Designing a minibinder against probable monothiol glutaredoxin 2

The surface this binder covers on probable monothiol glutaredoxin 2 is made mostly of loops and helices, with exposed aromatic rings, a basic cluster and several acidic side chains. All structures and binding effects described here are predicted by computation, and none comes from experiment.

Target sequence: MTENKNFEFIENEIKNNKVVLFMKGTKEATMCGFSAKVVAILNKLGVEFRDINVFVNPEFREDLKKFSDWPTFPQLYIKGELVGGCDIATELYNNGELEKMLKG

Starting binder, 81 residues: ETREERNFRLAARDLVRMAAANARTEDELVEDFRYVAEASDLDMQKISDEQAEAVAEQLGKYAGLSRRRARRVVRRLRAPR

Structure prediction before any mutation:
């Protein structure tokens, strides 16, 4: 972990940004409907977030899965902690818990 | 249960719930799960036996399949096209 440049990048991004979304594409040009759904949720809540395209280099997707122990994309981080993917983010949005996590 | 096992189980739950939303038959469920897995960047051909069992358990819980049918669906998902 300590030698991996992608791990260092991921650690810095989740440390320095309250909300980080690792996604397929960017928030301006999504490449996957599941990624687009999480972007839409965050936009509806008026939340600033850092988006990171998981296709930034050929090793990144595998490295992020190793870092997070989470096997799918998108991946949503809030306050340095992995929340989950598209379905979990949607569930938390629909029951009001996501807004609480963002305002706490 | 380790963090890795927990996270895979939760991710599998996500995929099953998304795949089962509109599937009416086993064939539709297999096709929808393939789509959801590919879109989510999960390669069903590379998962471990333990991970396959976790997917089958989520299929039973959230898609209502018997254990035998759930394992059959996972076998189909793990097979080459």
């Amino acid at each position: 972990m300590t030698e991996n440049k992608n791990f260092e990048f991921i650690e810095n991004e989740i440390k320095n940004n309250k909300v980080v979304l690792f996604m397929k594409g960017t928030k301006e040009a999504t490449m996957c409907g599941f990624s687009a759904k999480v972007v839409a949720i965050l936009n509806k809540l008026g939340v600033e977030f850092r988006d990171i395209n998981v296709f930034v280099n050929p090793e990144f997707r595998e490295d992020l899965k190793k870092f997070s122990d989470w096997p799918t994309f998108p991946q949503l981080y809030i306050k340095g902690e992995l929340v989950g993917g598209c379905d979990i983010a949607t569930e938390l949005y629909n029951n009001g818990e996501l807004e609480k996590m963002l305002k706490g | 249960e380790t963090r890795e096992e927990r996270n895979f189980r939760l991710a599998a739950r996500d995929l099953v719930r998304m795949a089962a939303a509109n599937a009416r038959t086993e064939d539709e469920l297999v096709e929808d799960f393939r789509y959801v897995a590919e879109a989510s960047d999960l390669d069903m051909q590379k998962i471990s036996d333990e991970q396959a069992e976790a997917v089958a358990e989520q299929l039973g819980k959230y898609a209502g399949l018997s254990r035998r049918r759930a394992r059959r669906v996972v076998r189909r998902l793990r097979a080459p096209r």

The binder's first helix runs across the target's Asp69, Trp70 and Pro71 toward Asp87 and Glu91. Its second helix and the following loop meet the target's Phe34, Phe73 and basic cluster of Lys24, Arg61 and Lys65. Each candidate carries mutations in the reference, the best binder so far, which at first is the starting design.

What does Asp14Tyr do in the binder's first helix?

Prediction: It is computed to be strongly unfavorable. Asp14 lies against the target's Ile88 and like-charged Asp87. Tyrosine removes the charge conflict, yet no reliable bound arrangement emerges, suggesting that the large ring suits this site poorly.

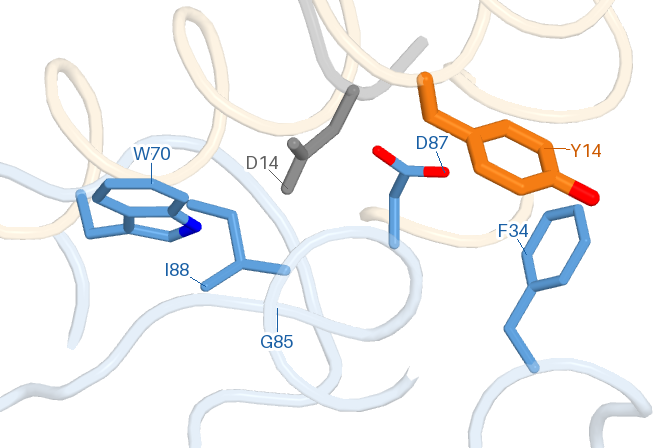
Asp14Tyr laid onto the earlier pose, with the old side chain gray, the new one orange, and target residues including Asp87 and Ile88 blue. Only one of the repeated predictions is pictured each time, with dashes for its possible hydrogen bonds; the text follows the consensus of the predictions, so the two can differ.

How does the neighboring mutation, Leu15Arg, fare?

Prediction: Binding is predicted to diminish sharply. Leu15 rests against the target's Thr72, whereas the arginine variant cannot be placed with confidence. A long, charged side chain may be hard to accommodate at this close contact.

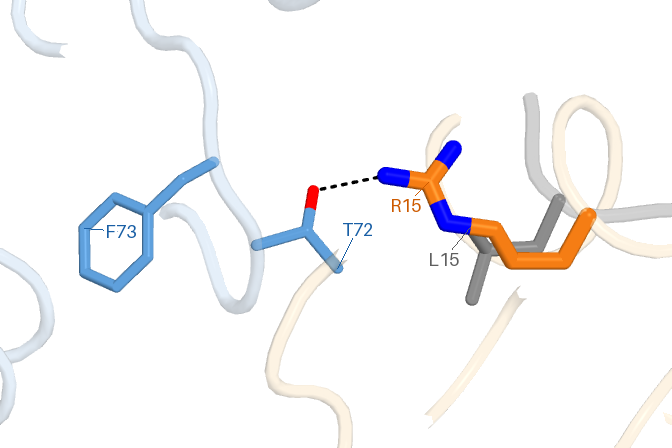
Leu15Arg beside target Thr72 and Phe73.

What if Leu10Ile in the first helix accompanies Asp41Tyr in the loop?

Prediction: The pair is predicted to be highly damaging. Leu10 touches the target's Trp70, and Asp41 forms salt bridges with the basic cluster. Tyrosine cannot replace that charge pairing, but with two mutations and no dependable pose, the cause stays open.

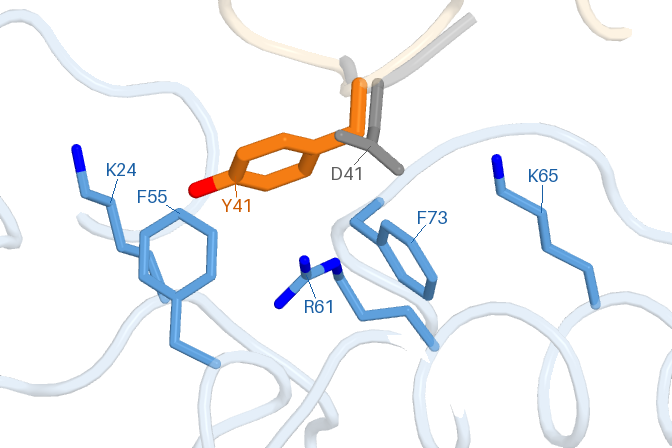
Asp41Tyr among target Lys24, Arg61, Lys65 and Phe73.

What follows from Phe8Tyr, Arg17Lys and Met18Gln, all in the first helix?

Prediction: This candidate is computed to be unfavorable. Tyr8 preserves the contact with the target's Pro71. Lys17 still pairs with target Asp87 but loses Glu91, while Gln18 keeps target Phe34 but leaves Asp87. The binder's Asp14 also parts from target Ile88, so several small losses may add up.

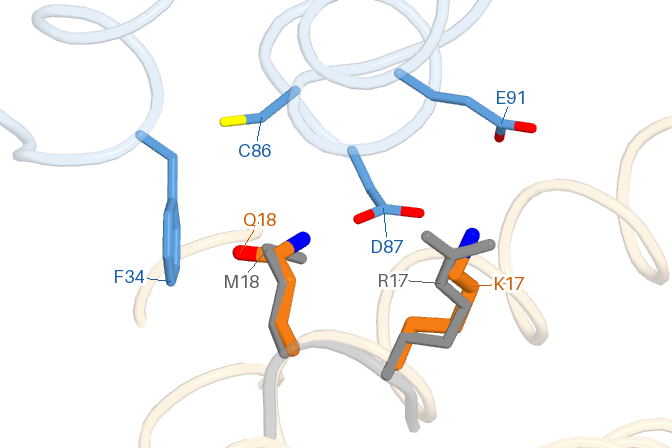
Arg17Lys and Met18Gln with target Phe34, Asp87 and Glu91.

Suppose Glu4Arg in the first helix joins Val36Ile and Ser40Asn in the second. What happens?

Prediction: Together they are predicted to diminish binding greatly. In the reference, Glu4 sits by target Asp69, Val36 meets target Phe34, and Ser40 touches target Thr72 while its backbone bonds to that of Phe73. Larger side chains might crowd these close approaches, though the new pose is too uncertain to tell.

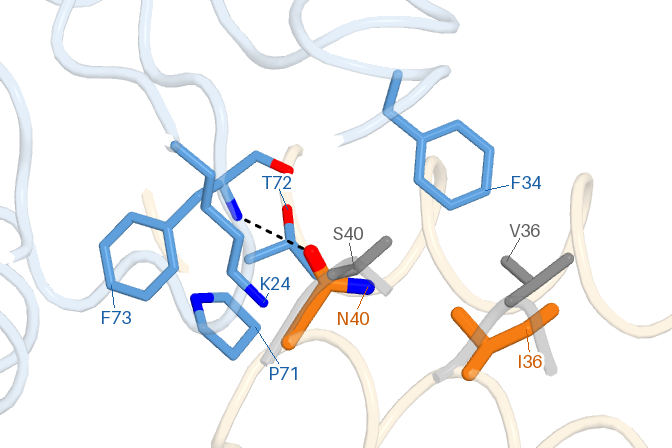
Ser40Asn and Val36Ile near target Phe34, Thr72 and Phe73.

How does the first helix respond to Asn7Ile with Leu15Ser?

Prediction: The computed effect is very unfavorable, with no trustworthy pose. Asn7 hydrogen-bonds to the target backbone at Ser68 and Asp69, which an isoleucine side chain cannot do. Serine offers target Thr72 less surface than leucine does. Either loss could matter.

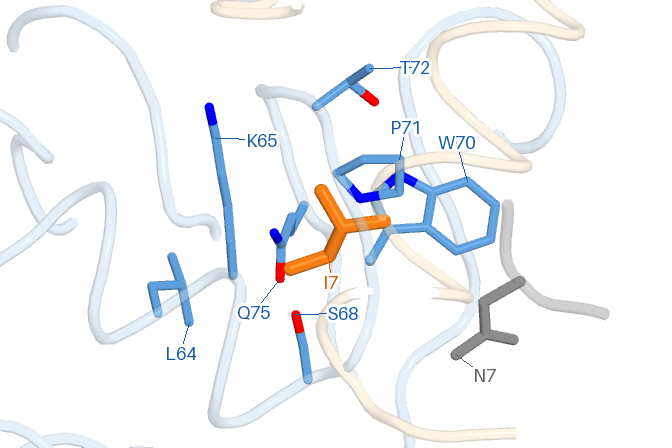
Asn7Ile laid onto the earlier pose, near target Ser68, Trp70 and Pro71.

What about Ala39Asp and Ser40Tyr at the end of the second helix?

Prediction: They are predicted to be severely damaging. The original small residues make backbone hydrogen bonds to the target's Lys24 and Phe73, respectively. The candidate has no convincing placement, perhaps because added bulk and charge keep the binder's backbone from approaching.

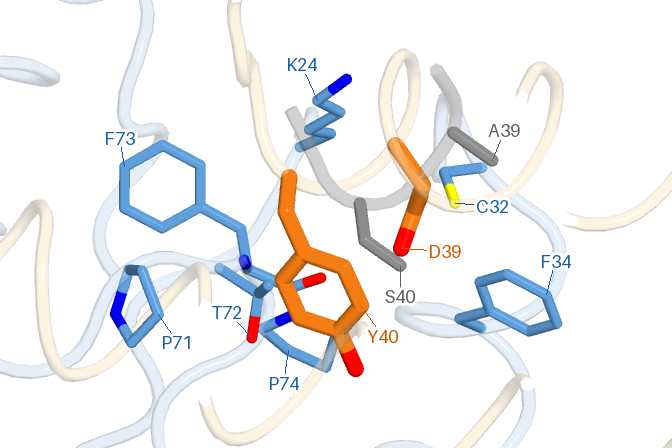
Ala39Asp and Ser40Tyr laid onto the earlier pose, near target Lys24, Phe34 and Phe73.

What does lengthening a loop side chain with Asp41Glu do?

Prediction: It is predicted to boost binding, and this candidate becomes the reference. Glu41 retains salt bridges to the target's Lys24 and Arg61 and the backbone hydrogen bond to Lys65, but loses its salt bridge and packing with Lys65. Either acid evidently suits the cluster, though these contacts do not explain the gain.

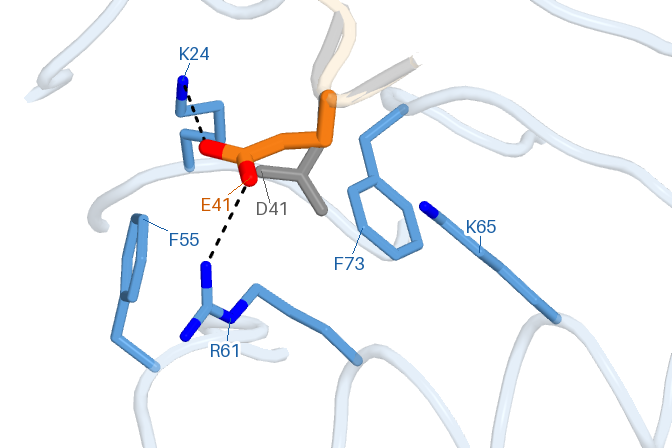
Asp41Glu among target Lys24, Arg61 and Lys65.

Where do Asp14Glu, the reversal Glu41Asp and the third-helix mutation Leu59Met lead?

Prediction: The combination is predicted to be highly advantageous, and all three are carried forward. Glu14 remains near the target's Asp87 but now hydrogen-bonds to the backbone of Gly85 and Ile88. Its extra methylene plausibly lets the carboxylate reach the start of a target helix, where backbone amides often welcome negative charge. Asp41 regains the salt bridge to target Lys65, although it lies near that chain's acidic Glu62, and Met59 makes no lasting contact. Glu14 is the likeliest contributor, but it is not tested alone.

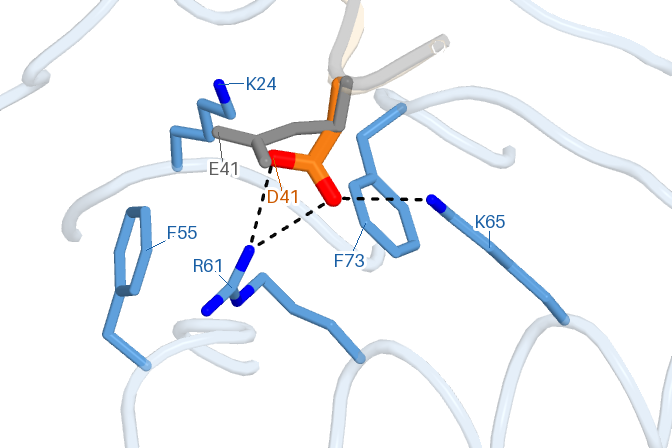
Glu41Asp with target Lys24, Arg61, Lys65 and Phe73.

What is the effect of Phe8Lys in the first helix?

Prediction: It is computed to be markedly unfavorable. Phe8 lies against the target's Pro71, and with lysine the complex is no longer modelled reliably. Since tyrosine preserves this contact in an earlier candidate, the proline probably prefers an aromatic face.

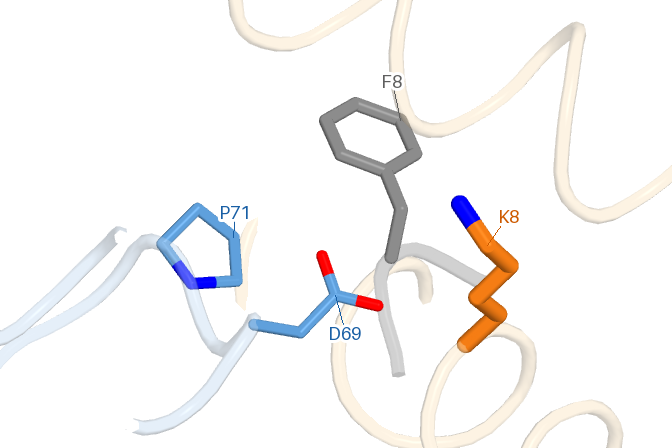
Phe8Lys beside target Asp69 and Pro71.

How does Glu4Arg fare with the loop mutation Ser48Val?

Prediction: This pair is predicted to diminish binding substantially. Arg4 gives up the contact that glutamate makes with the target's Asp69, and position 48 has no steady partner before or after. Elsewhere, binder Leu42 gains target Pro71, but Leu15 loses target Thr72, Met18 loses target Asp87, and Asp41 loses its salt bridge to target Lys24. The whole interface seems to shift.

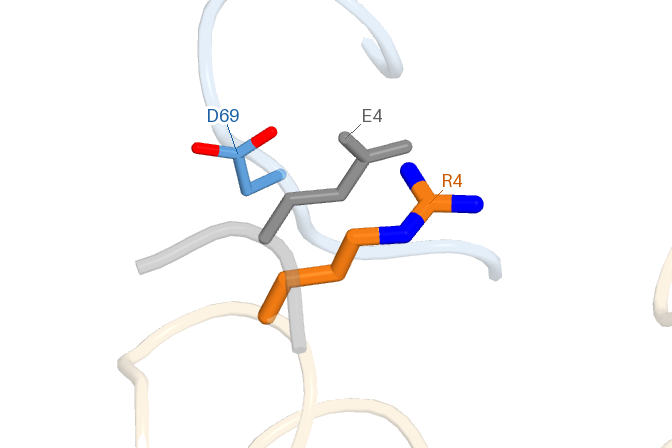
Glu4Arg and target Asp69.

What comes of Glu14Tyr with Met18Lys, a helical turn apart?

Prediction: The result is computed to be strongly unfavorable. Tyr14 touches the target's Phe34, Cys86 and Asp87 without making glutamate's backbone bonds, and Lys18 keeps only target Phe34. Binder Asn7 and Leu10 also lose their links to target Ser68 and Trp70, respectively. The new packing apparently fails to compensate.

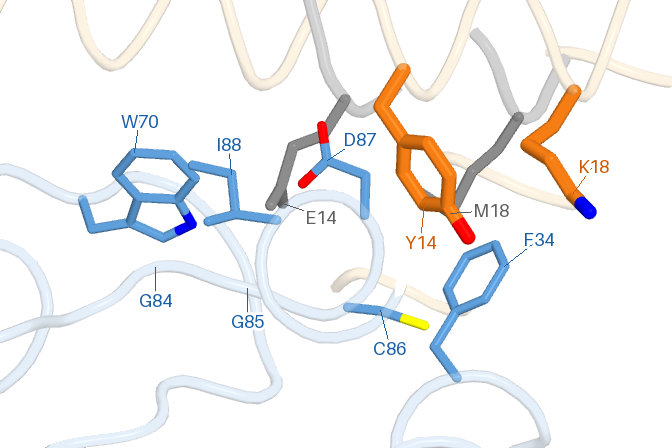
Glu14Tyr and Met18Lys near target Phe34, Cys86 and Asp87.

And Glu4Arg and Glu14Asp, with Lys61Ile in the binder's third helix?

Prediction: The set is predicted to be very damaging. Arg4 turns a like-charge encounter into a salt bridge with the target's Asp69, and binder position 61 stays out of steady contact. Asp14, however, lacks the bonds to target Gly85 and Ile88, a loss that may outweigh the new charge pair.

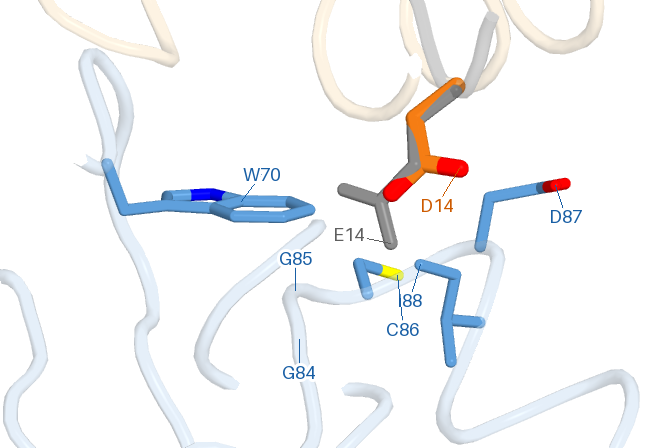
Glu14Asp beside target Gly85, Asp87 and Ile88.

What happens when Glu4Arg comes with Ala21Pro, also in the first helix?

Prediction: The pair is computed to be favorable, and both mutations enter the reference. Arg4 rests against the target's Asp69, removing a like-charge pairing without forming a steady salt bridge. Neither alanine nor proline at position 21 holds a target contact. Charge relief may help, but Glu4Arg also appears in unfavorable candidates, and proline could act through helix shape, so neither earns the credit alone.

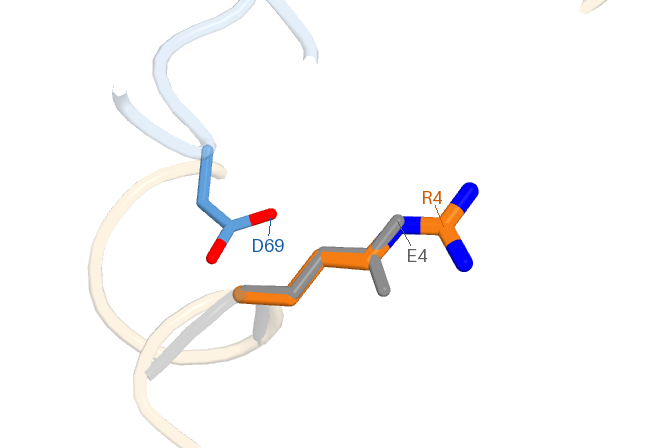
Glu4Arg next to target Asp69.

How do Leu10Glu, Glu14Arg and Arg17Lys work out along the first helix?

Prediction: They are predicted to diminish binding steeply, leaving the pose unresolved. Arginine might seem a natural partner for the target's Asp87, but it cannot accept backbone hydrogen bonds as Glu14 can. Glu10 also puts charge where leucine meets target Trp70, and Lys17 alters a salt-bridge partner of Asp87. Any of these could contribute.

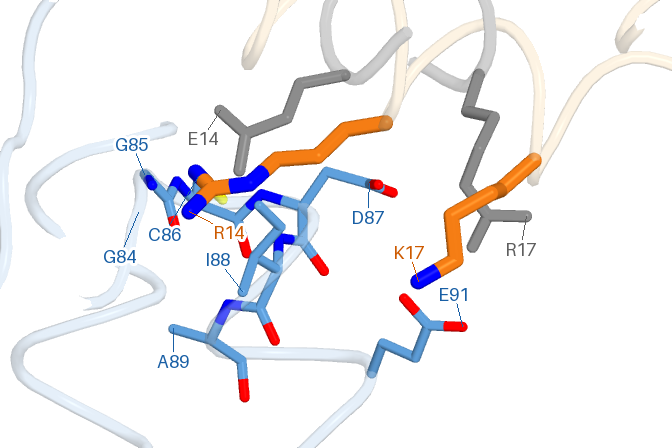
Glu14Arg and Arg17Lys laid onto the earlier pose, near target Gly85, Asp87 and Glu91.

What do the hydrophobic replacements Glu14Phe and Ser40Ile bring?

Prediction: Their computed effect is highly unfavorable. Ile40 keeps serine's contacts and adds the target's Phe34. Phe14 trades backbone hydrogen bonds for contact with target Phe34 and Cys86, while binder Asn7 loses its bond to target Ser68 and Ala11 leaves target Trp70. Hydrophobic contact seems a poor substitute for those polar bonds.

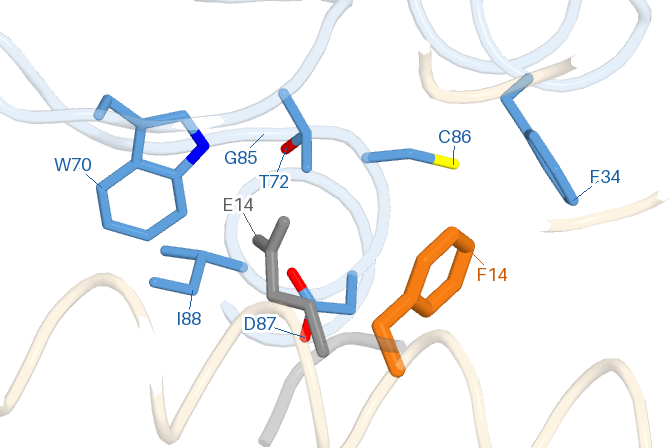
Glu14Phe among target Phe34, Cys86 and Asp87.

What if Glu14Asp is paired with Glu31Ala in the second helix?

Prediction: This is predicted to be severely damaging. Position 31 has no stable target contact either way. Asp14 again lacks the bonds to the target's Gly85 and Ile88, even as binder Arg17 gains a salt bridge to target Glu91. The same loss alongside different mutations strengthens the inference that side-chain length matters here.

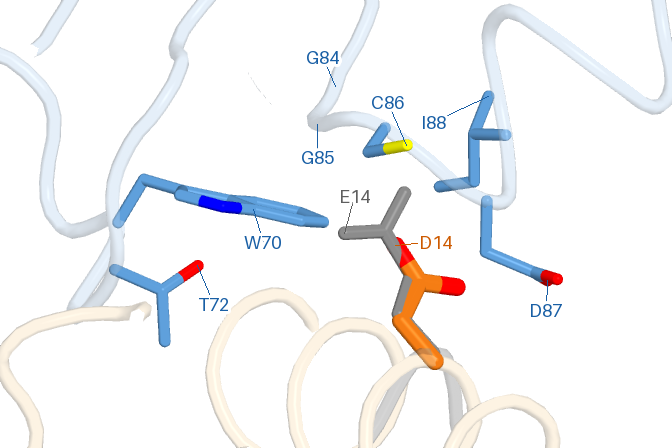
Glu14Asp with target Gly85, Cys86, Asp87 and Ile88.

What does Glu14Tyr do on its own?

Prediction: It is predicted to diminish binding greatly. The ring meets the target's Phe34, Cys86 and Asp87, but the bonds to Gly85 and Ile88 disappear, and binder Met18 loses target Asp87. This single mutation isolates position 14 and supports the value of glutamate's hydrogen bonds.

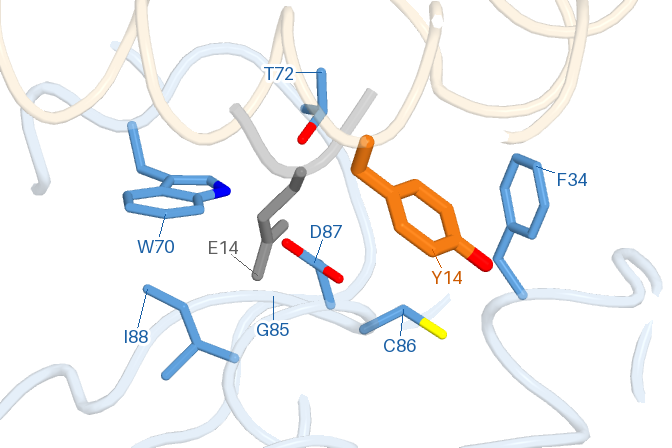
Glu14Tyr near target Phe34, Gly85, Cys86 and Asp87.

How does Asn7Ile combine with Asp41Tyr?

Prediction: The pair is computed to be very unfavorable, and no credible complex emerges. It removes both the amide that bonds to the target's Ser68 and Asp69 and the acid that pairs with the basic cluster. Both probably matter, though neither mutation is tested alone.

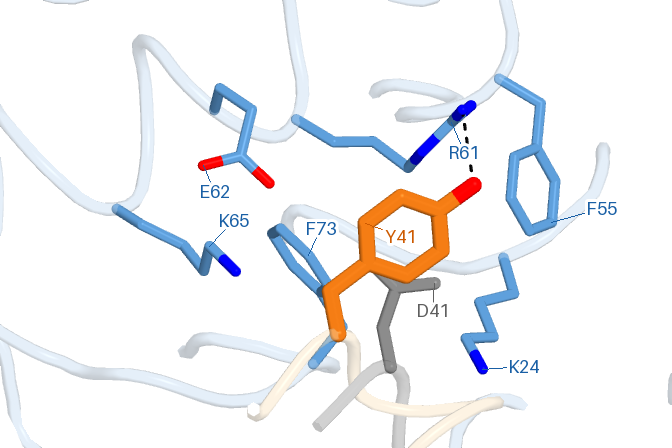
Asp41Tyr beside target Lys24, Arg61, Glu62 and Lys65.

The best design overall carries Glu4Arg, Asp14Glu, Ala21Pro and Leu59Met. It is computed to be far more favorable than the start, and its interface is modelled with confidence.

Final sequence: ETRRERNFRLAARELVRMAAPNARTEDELVEDFRYVAEASDLDMQKISDEQAEAVAEQMGKYAGLSRRRARRVVRRLRAPR

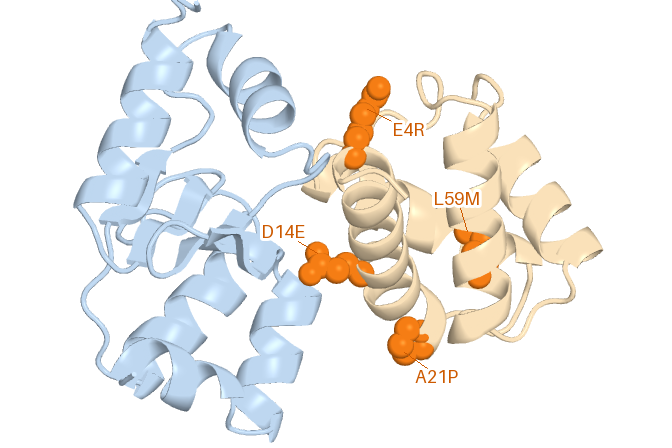
The final complex, with the target pale blue, the binder pale orange, and side chains that differ from the start as orange spheres.

What, then, does this target want? The predictions most clearly favor glutamate at binder position 14, long enough to reach the target backbone at Gly85 and Ile88 despite nearby Asp87. They also favor an acid at position 41, either aspartate or glutamate, facing the target's Lys24, Arg61 and Lys65, an aromatic ring at position 8 against target Pro71, and leucine at position 15 against target Thr72.

With less certainty, since the evidence comes from combined mutations, they favor keeping the binder's Asn7 for hydrogen bonding, Leu10 and Met18 for hydrophobic contact, Arg17 for charge pairing, and small residues at 39 and 40. Arginine at position 4 appears to depend on context. The predictions argue against shortening Glu14 or making it aromatic or basic, putting charges into hydrophobic contacts, crowding the end of the second helix, and removing the acid that faces the basic cluster.